The starting design was a 65-residue minibinder that laid two helices against small ribosomal subunit protein eS6 from Natronorubrum.

Target sequence: MASFTVVVGDPESGSSYQLEAEEQDANRFIGKSIGEEVDGNAVGLEGYTLEITGGSDDAGRPLSPDVSGSSLQEVLMEERQTGYKPSRDGERRRITVRGSEVSDAVAQINASVVEAGSSGIDELLGEGGEDGDE

Starting binder sequence: SEEIESLIFQYRANIRFYERRIKLYEKLYEYGPPEKKEKYARRLKNYRDLLEYYKRLLKEALEEQ

On the binder's first helix, F9 rested against a hydrophobic patch formed by target V75, M77, I95 and V97, while F17 covered target I34, G35 and P65. The second helix placed arginines beside target E37 and E115, and both helices reached target E51. All structures and effects on binding described here were computed by a structure prediction model, not measured in a laboratory. Each mutant was made from the best design so far, called the template, and residues belong to the binder unless marked as the target's.

The first mutation, N46→A, replaced a second-helix asparagine that touched target P11 and hydrogen-bonded to the backbone of target V113. The mutant ranked better and became the template. A46 settled against target V114, while Y18 and Y54 gained hydrogen bonds to target E51 and T53, respectively. A small, helix-favoring residue probably let the helix sit more snugly.

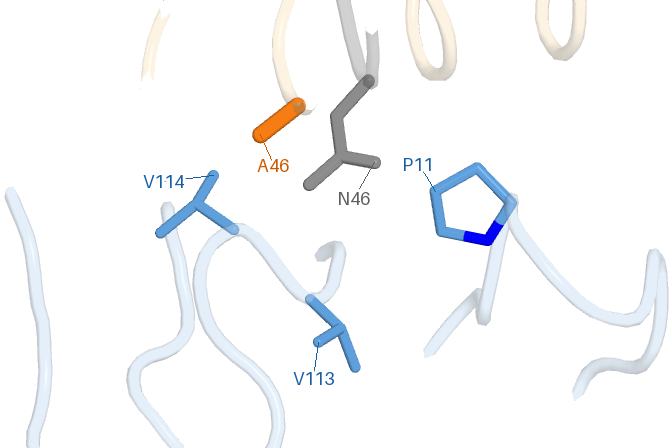
N46→A beside target P11, V113 and V114, with the old side chain gray, the new one orange and target residues blue. Dashes in these pictures mark polar contacts in a single prediction; the discussion ignores those that don't recur across predictions.

F9→Y + L50→I changed a ring then lying on target P62, I95 and V97, and a leucine on target P11 and S112. Predicted affinity increased, and both mutations were kept. Y9 covered the hydrophobic patch and hydrogen-bonded to target S64, while I50 retained the leucine's partners. The added hydroxyl is a plausible cause, although the two effects were not separated.

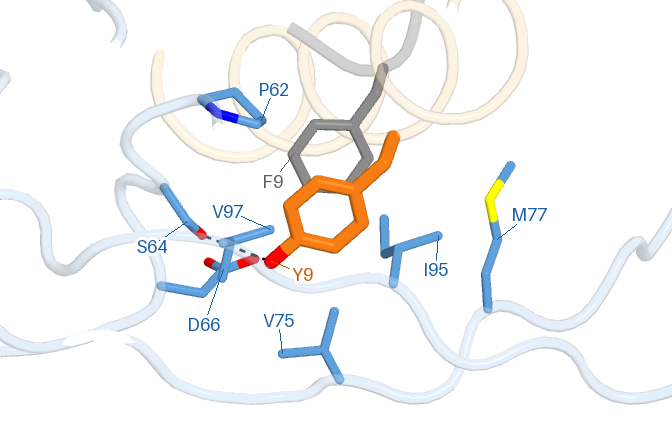
F9→Y among target S64, V75, M77, I95 and V97.

Y9→Q + R21→Q altered that tyrosine and an arginine that bonded to the backbone of target G35 and formed a salt bridge with target E51. The mutant came out far behind in the prediction. It could not be placed reliably on the target, so its contacts were unknown. Losing a ring and a charge together may have loosened the first helix at two points.

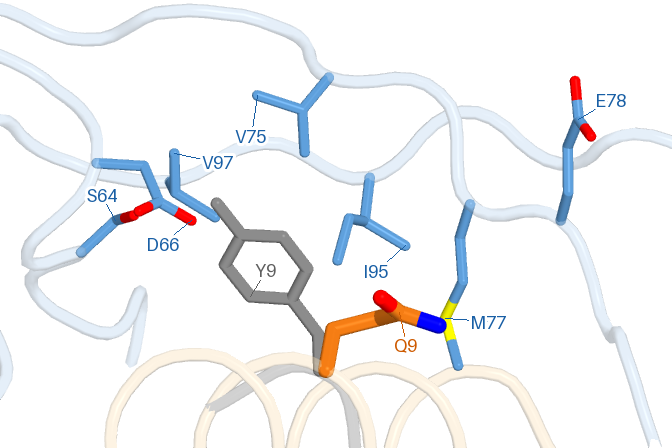
Y9→Q, overlaid on the template's pose, near target S64, V75, I95 and V97.

In I50→Y + Q65→N, the isoleucine had touched target P11 and S112, whereas the terminal glutamine had no lasting partner. The pair was predicted to weaken binding greatly. Y50 added hydrogen bonds to the backbone of target G9 and D10, but Y18 lost its bond to target E51, and A46 moved from target V114 to P11. The bulky ring may have made its contacts at its neighbors' expense.

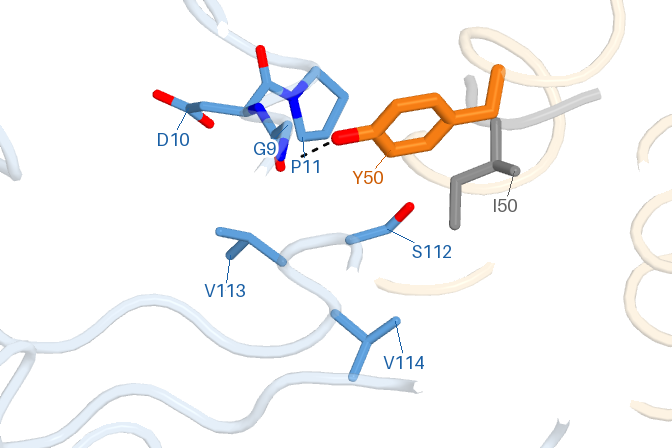
I50→Y beside target G9, D10, P11 and S112.

Near the start of the first helix, E5→D + S6→N replaced a glutamate paired with target R93 and a serine that grazed target P62. This mutant was expected to be a stronger binder and became the template. D5 formed salt bridges with target R80 and R93 and touched target M77. N6 lay against target P62 and bonded to the backbone of target G60, and R12 gained a bond to that of target E78. Either mutation could have improved the polar fit to these loops.

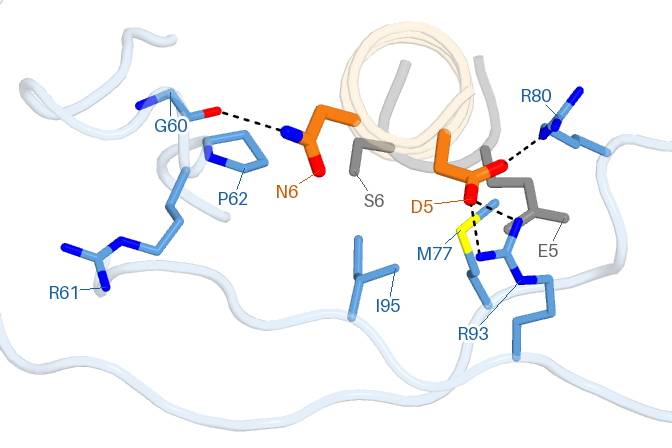
E5→D + S6→N with target G60, P62, M77, R80 and R93.

Y9→S + F17→L exchanged the rings on the hydrophobic patch and on target I34, G35 and P65. Predicted affinity decreased sharply. S9 found no stable partner, L17 only brushed target I34, and N6, R12 and R20 lost polar links. The smaller side chains apparently could not reach the surfaces that the rings had covered.

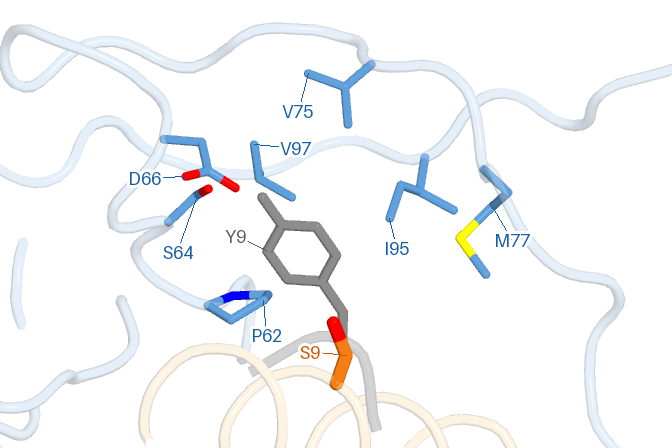
Y9→S facing target S64, V75, I95 and V97.

D49→I + Y54→W involved an aspartate resting on target P11 and a tyrosine hydrogen-bonded to target T53. The result ranked worse. I49 still met target P11, but W54 made scant contact with target T53, and A46 left target V114. Loss of the tyrosine hydroxyl may have contributed.

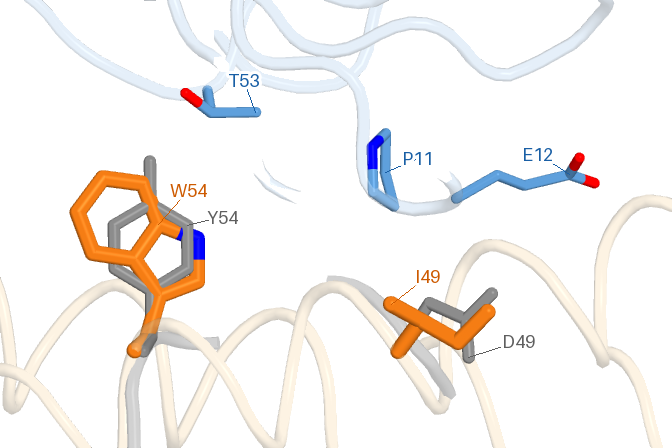
D49→I + Y54→W near target P11, E12 and T53.

D5→E + Y9→K lengthened the acid paired with target R80 and R93 and replaced the ring on the hydrophobic patch. The mutant ranked far worse, and the model gave it no dependable placement. Glutamate had been tolerated at position 5 earlier, so the likelier cause was a charged lysine facing nonpolar side chains.

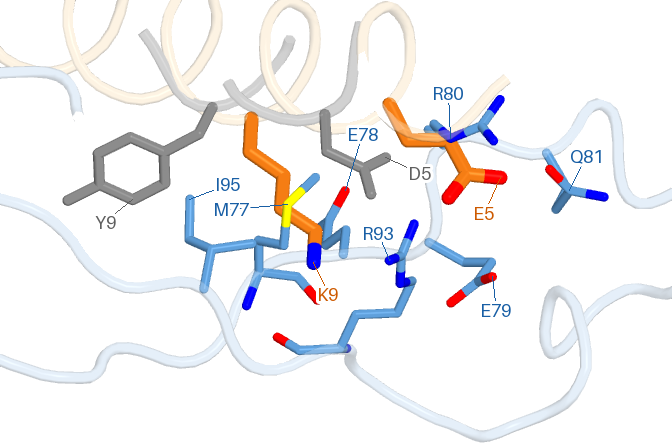
D5→E + Y9→K, overlaid on the template's pose, near target M77, R80, R93 and I95.

Y18→T changed only the tyrosine that lay across target E51 and T53 and hydrogen-bonded to the former. A much weaker binder was predicted. T18 made no lasting contact, and F17 shifted from target I34 and P65 toward target E51. Threonine was probably too short to reach this strand, and the tyrosine may also have held its neighbor in place.

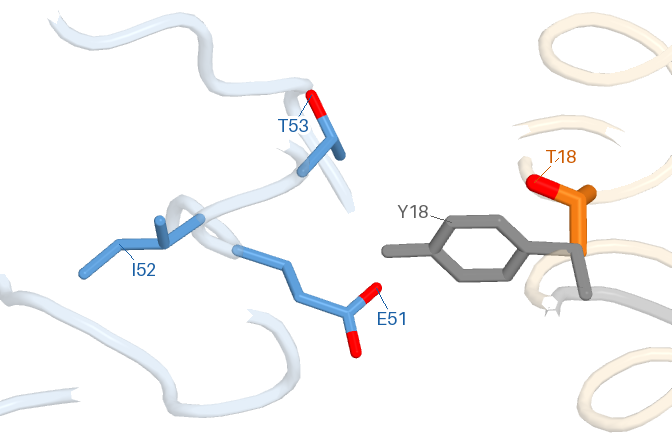
Y18→T opposite target E51, I52 and T53.

Y9→M substituted a flexible side chain for the ring touching target S64, V75, I95 and V97. Predicted affinity decreased steeply. M9 kept the hydrophobic partners but not target S64, while N6 lost target G60 and P62, and I8 lost target M77. Hydrophobicity alone thus seemed insufficient, with the ring's shape, its hydroxyl or both helping to seat the helix.

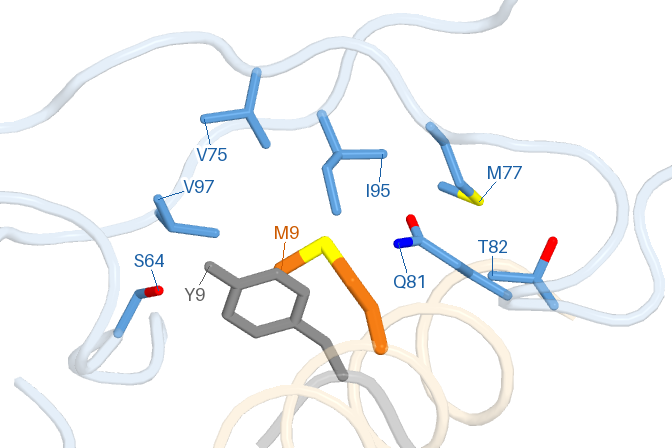
Y9→M among target S64, V75, M77, I95 and V97.

R43→V + A46→M replaced two residues on target V114, of which the arginine also paired with target E37 and E115. The prediction put this mutant far behind. M46 touched target P11 and V114, but V43 had no steady partner. The missing salt bridges, crowding at position 46, or both could account for the decline.

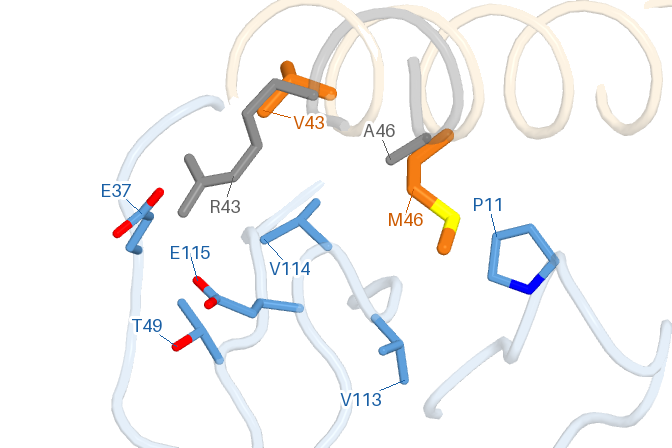
R43→V + A46→M with target P11, E37, V114 and E115.

R21→K + A46→N changed the arginine linked to target G35 and E51 and the alanine on target V114. It ranked far below the template. K21 preserved the arginine's interactions, and N46 traded packing for a hydrogen bond to the backbone of target V114. Since alanine had already outranked asparagine here, that reversal was the more likely cause.

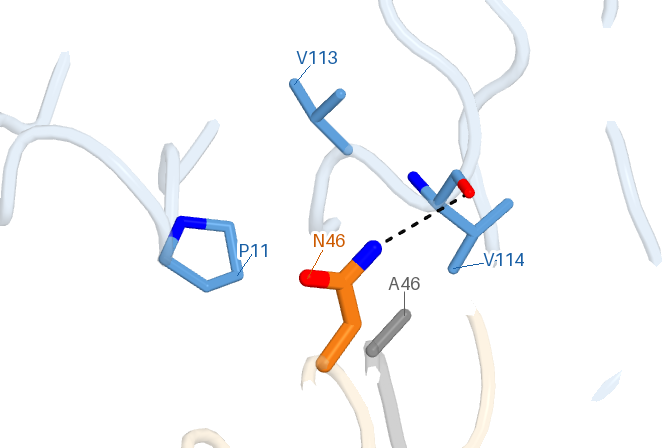
A46→N beside target P11, V113 and V114.

R21→K + D49→G combined the same exchange at target G35 and E51 with removal of the side chain on target P11. The pair was predicted to strengthen binding and was carried forward. K21 again held both partners, while G49 scarcely reached target P11. K45 gained a salt bridge to target E12, Y47 met target V114, and I50 met target T53. Removing an acid near target E12 may have eased repulsion, although neither mutation was tested alone.

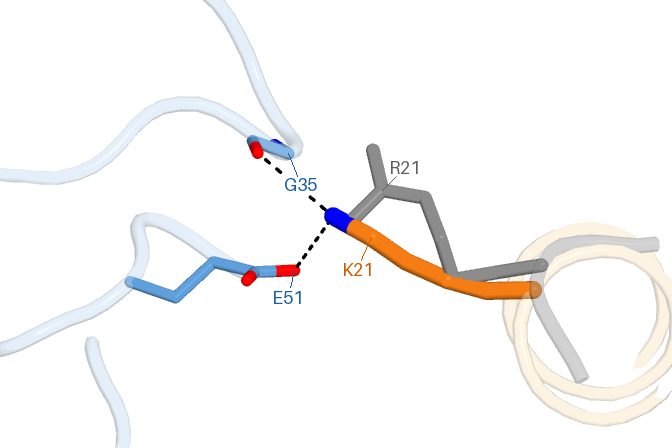
R21→K with target G35 and E51.

D5→A + K45→L neutralized residues that paired with target R80 and R93 and with target E12, respectively. The mutant was expected to be a far weaker binder. Those salt bridges vanished, A5 kept only a contact with target R93, L45 had no stable partner, and the binder shifted. The charge pairs may have helped to fix its orientation.

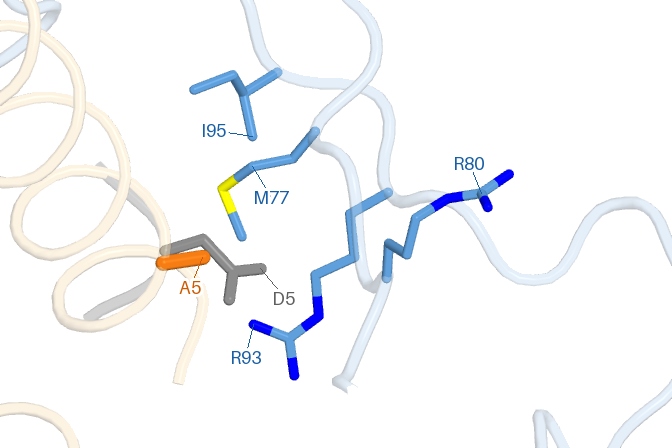
D5→A near target M77, R80 and R93.

A13→L + R20→L replaced an alanine against target P65 and an arginine in glancing contact with target D66. This combination ranked much worse. L13 still touched target P65 and L20 made no lasting contact, while N6 and I8 lost their partners. A larger residue at position 13 may have wedged the helix away from the target.

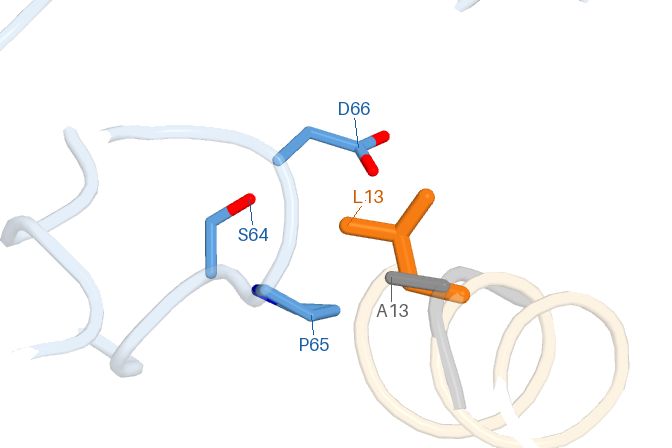
A13→L beside target S64, P65 and D66.

K39→Y + E64→P altered a lysine that skimmed target E115 and a glutamate with no regular target contact. Predicted affinity was essentially unchanged, and the template was retained. The new residues engaged the target as little as the old ones, consistent with their peripheral positions.

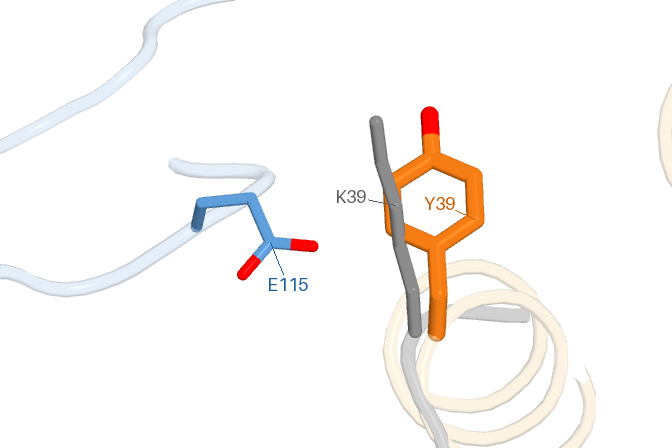
K39→Y near target E115.

A46→I enlarged the residue resting on target V114. The mutant came out behind in the prediction. I46 kept that contact, but R42 and K45 lost their salt bridges to target E115 and E12, respectively. The branched side chain probably held the helix too far out.

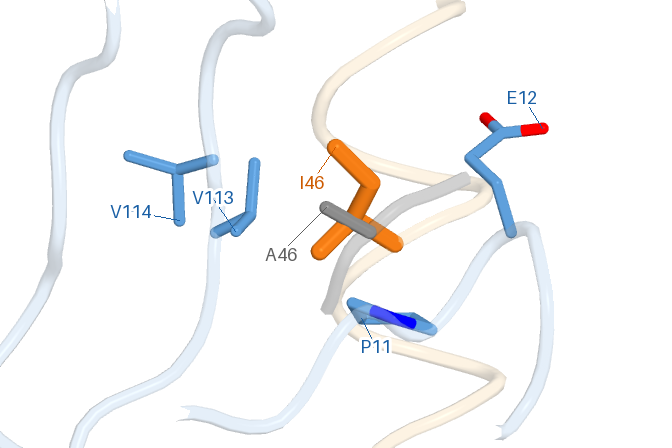
A46→I among target P11, E12, V113 and V114.

N14→A removed a first-helix amide that hydrogen-bonded to the backbone of target T53. Predicted affinity increased, and the mutation joined the template. A14 hardly touched target T53, and K45 lost its salt bridge, but Q10 gained a bond to the backbone of target G55. As at position 46, alanine's small size and preference for helices may have outweighed a hydrogen bond.

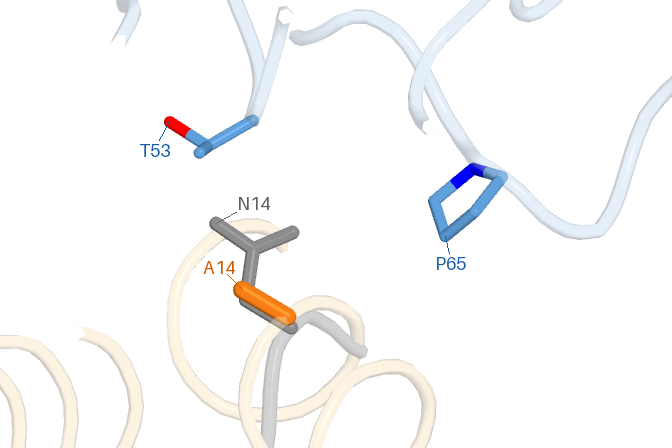
N14→A with target T53 and P65.

R42→F put a ring in place of an arginine paired with target E115. The change was predicted to weaken binding. F42 lay against target E115 without complementing its charge, R43 lost its packing there, and I50 left target T53. This acidic site appeared to prefer a positive partner.

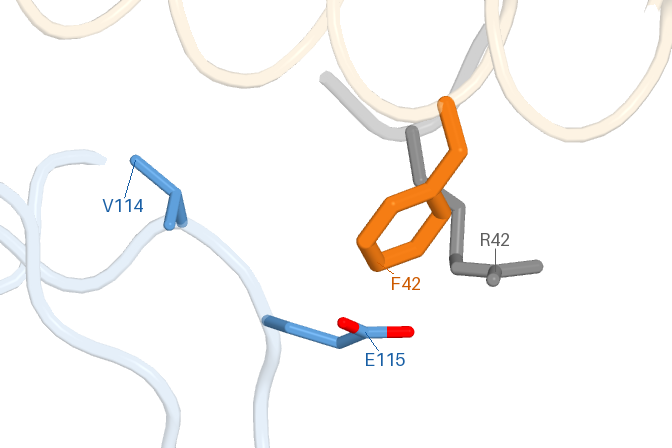
R42→F beside target V114 and E115.

The best design overall carried E5→D + S6→N + F9→Y + N14→A + R21→K + N46→A + D49→G + L50→I. It ranked far better than the starting design, and its interface was predicted with confidence.

Final binder sequence: SEEIDNLIYQYRAAIRFYERKIKLYEKLYEYGPPEKKEKYARRLKAYRGILEYYKRLLKEALEEQ

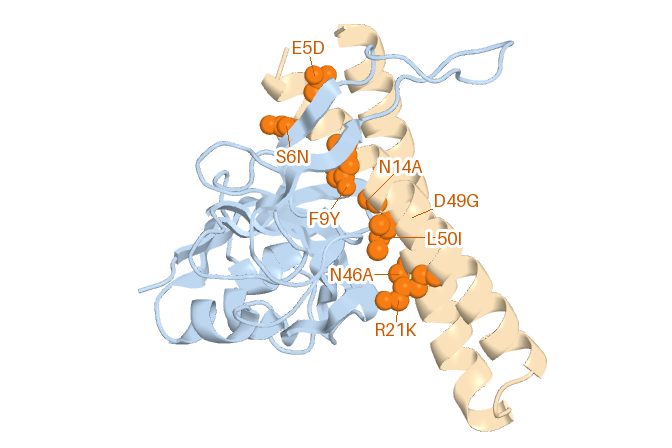
The final complex, with the target pale blue, the binder pale orange and side chains that differ from the start as orange spheres.

Taken together, the predictions favored an interface built around Y9, on the target's hydrophobic patch and S64, and Y18, on target E51 and T53. Each tyrosine combined packing with a hydrogen bond. F17, Y47, I50 and Y54 extended this surface, although their separate contributions were not established. Around it, the preferred designs matched the target's charges, with D5 facing target R93, a basic residue at position 21 facing target E51, and R42 and R43 at the acidic site formed by target E37 and E115. The amides N6 and Q10 reached the target's backbone.

Where the helices approached the target closely, the predictions favored alanine, at positions 14 and 46 and probably at 13. They disfavored nonaromatic replacements for the central tyrosines, bulk at position 46 and possibly 50, and nonpolar substitutes for residues in salt bridges. An extra hydrogen bond did not by itself improve the ranking, so each gain had to be weighed against the contacts lost elsewhere.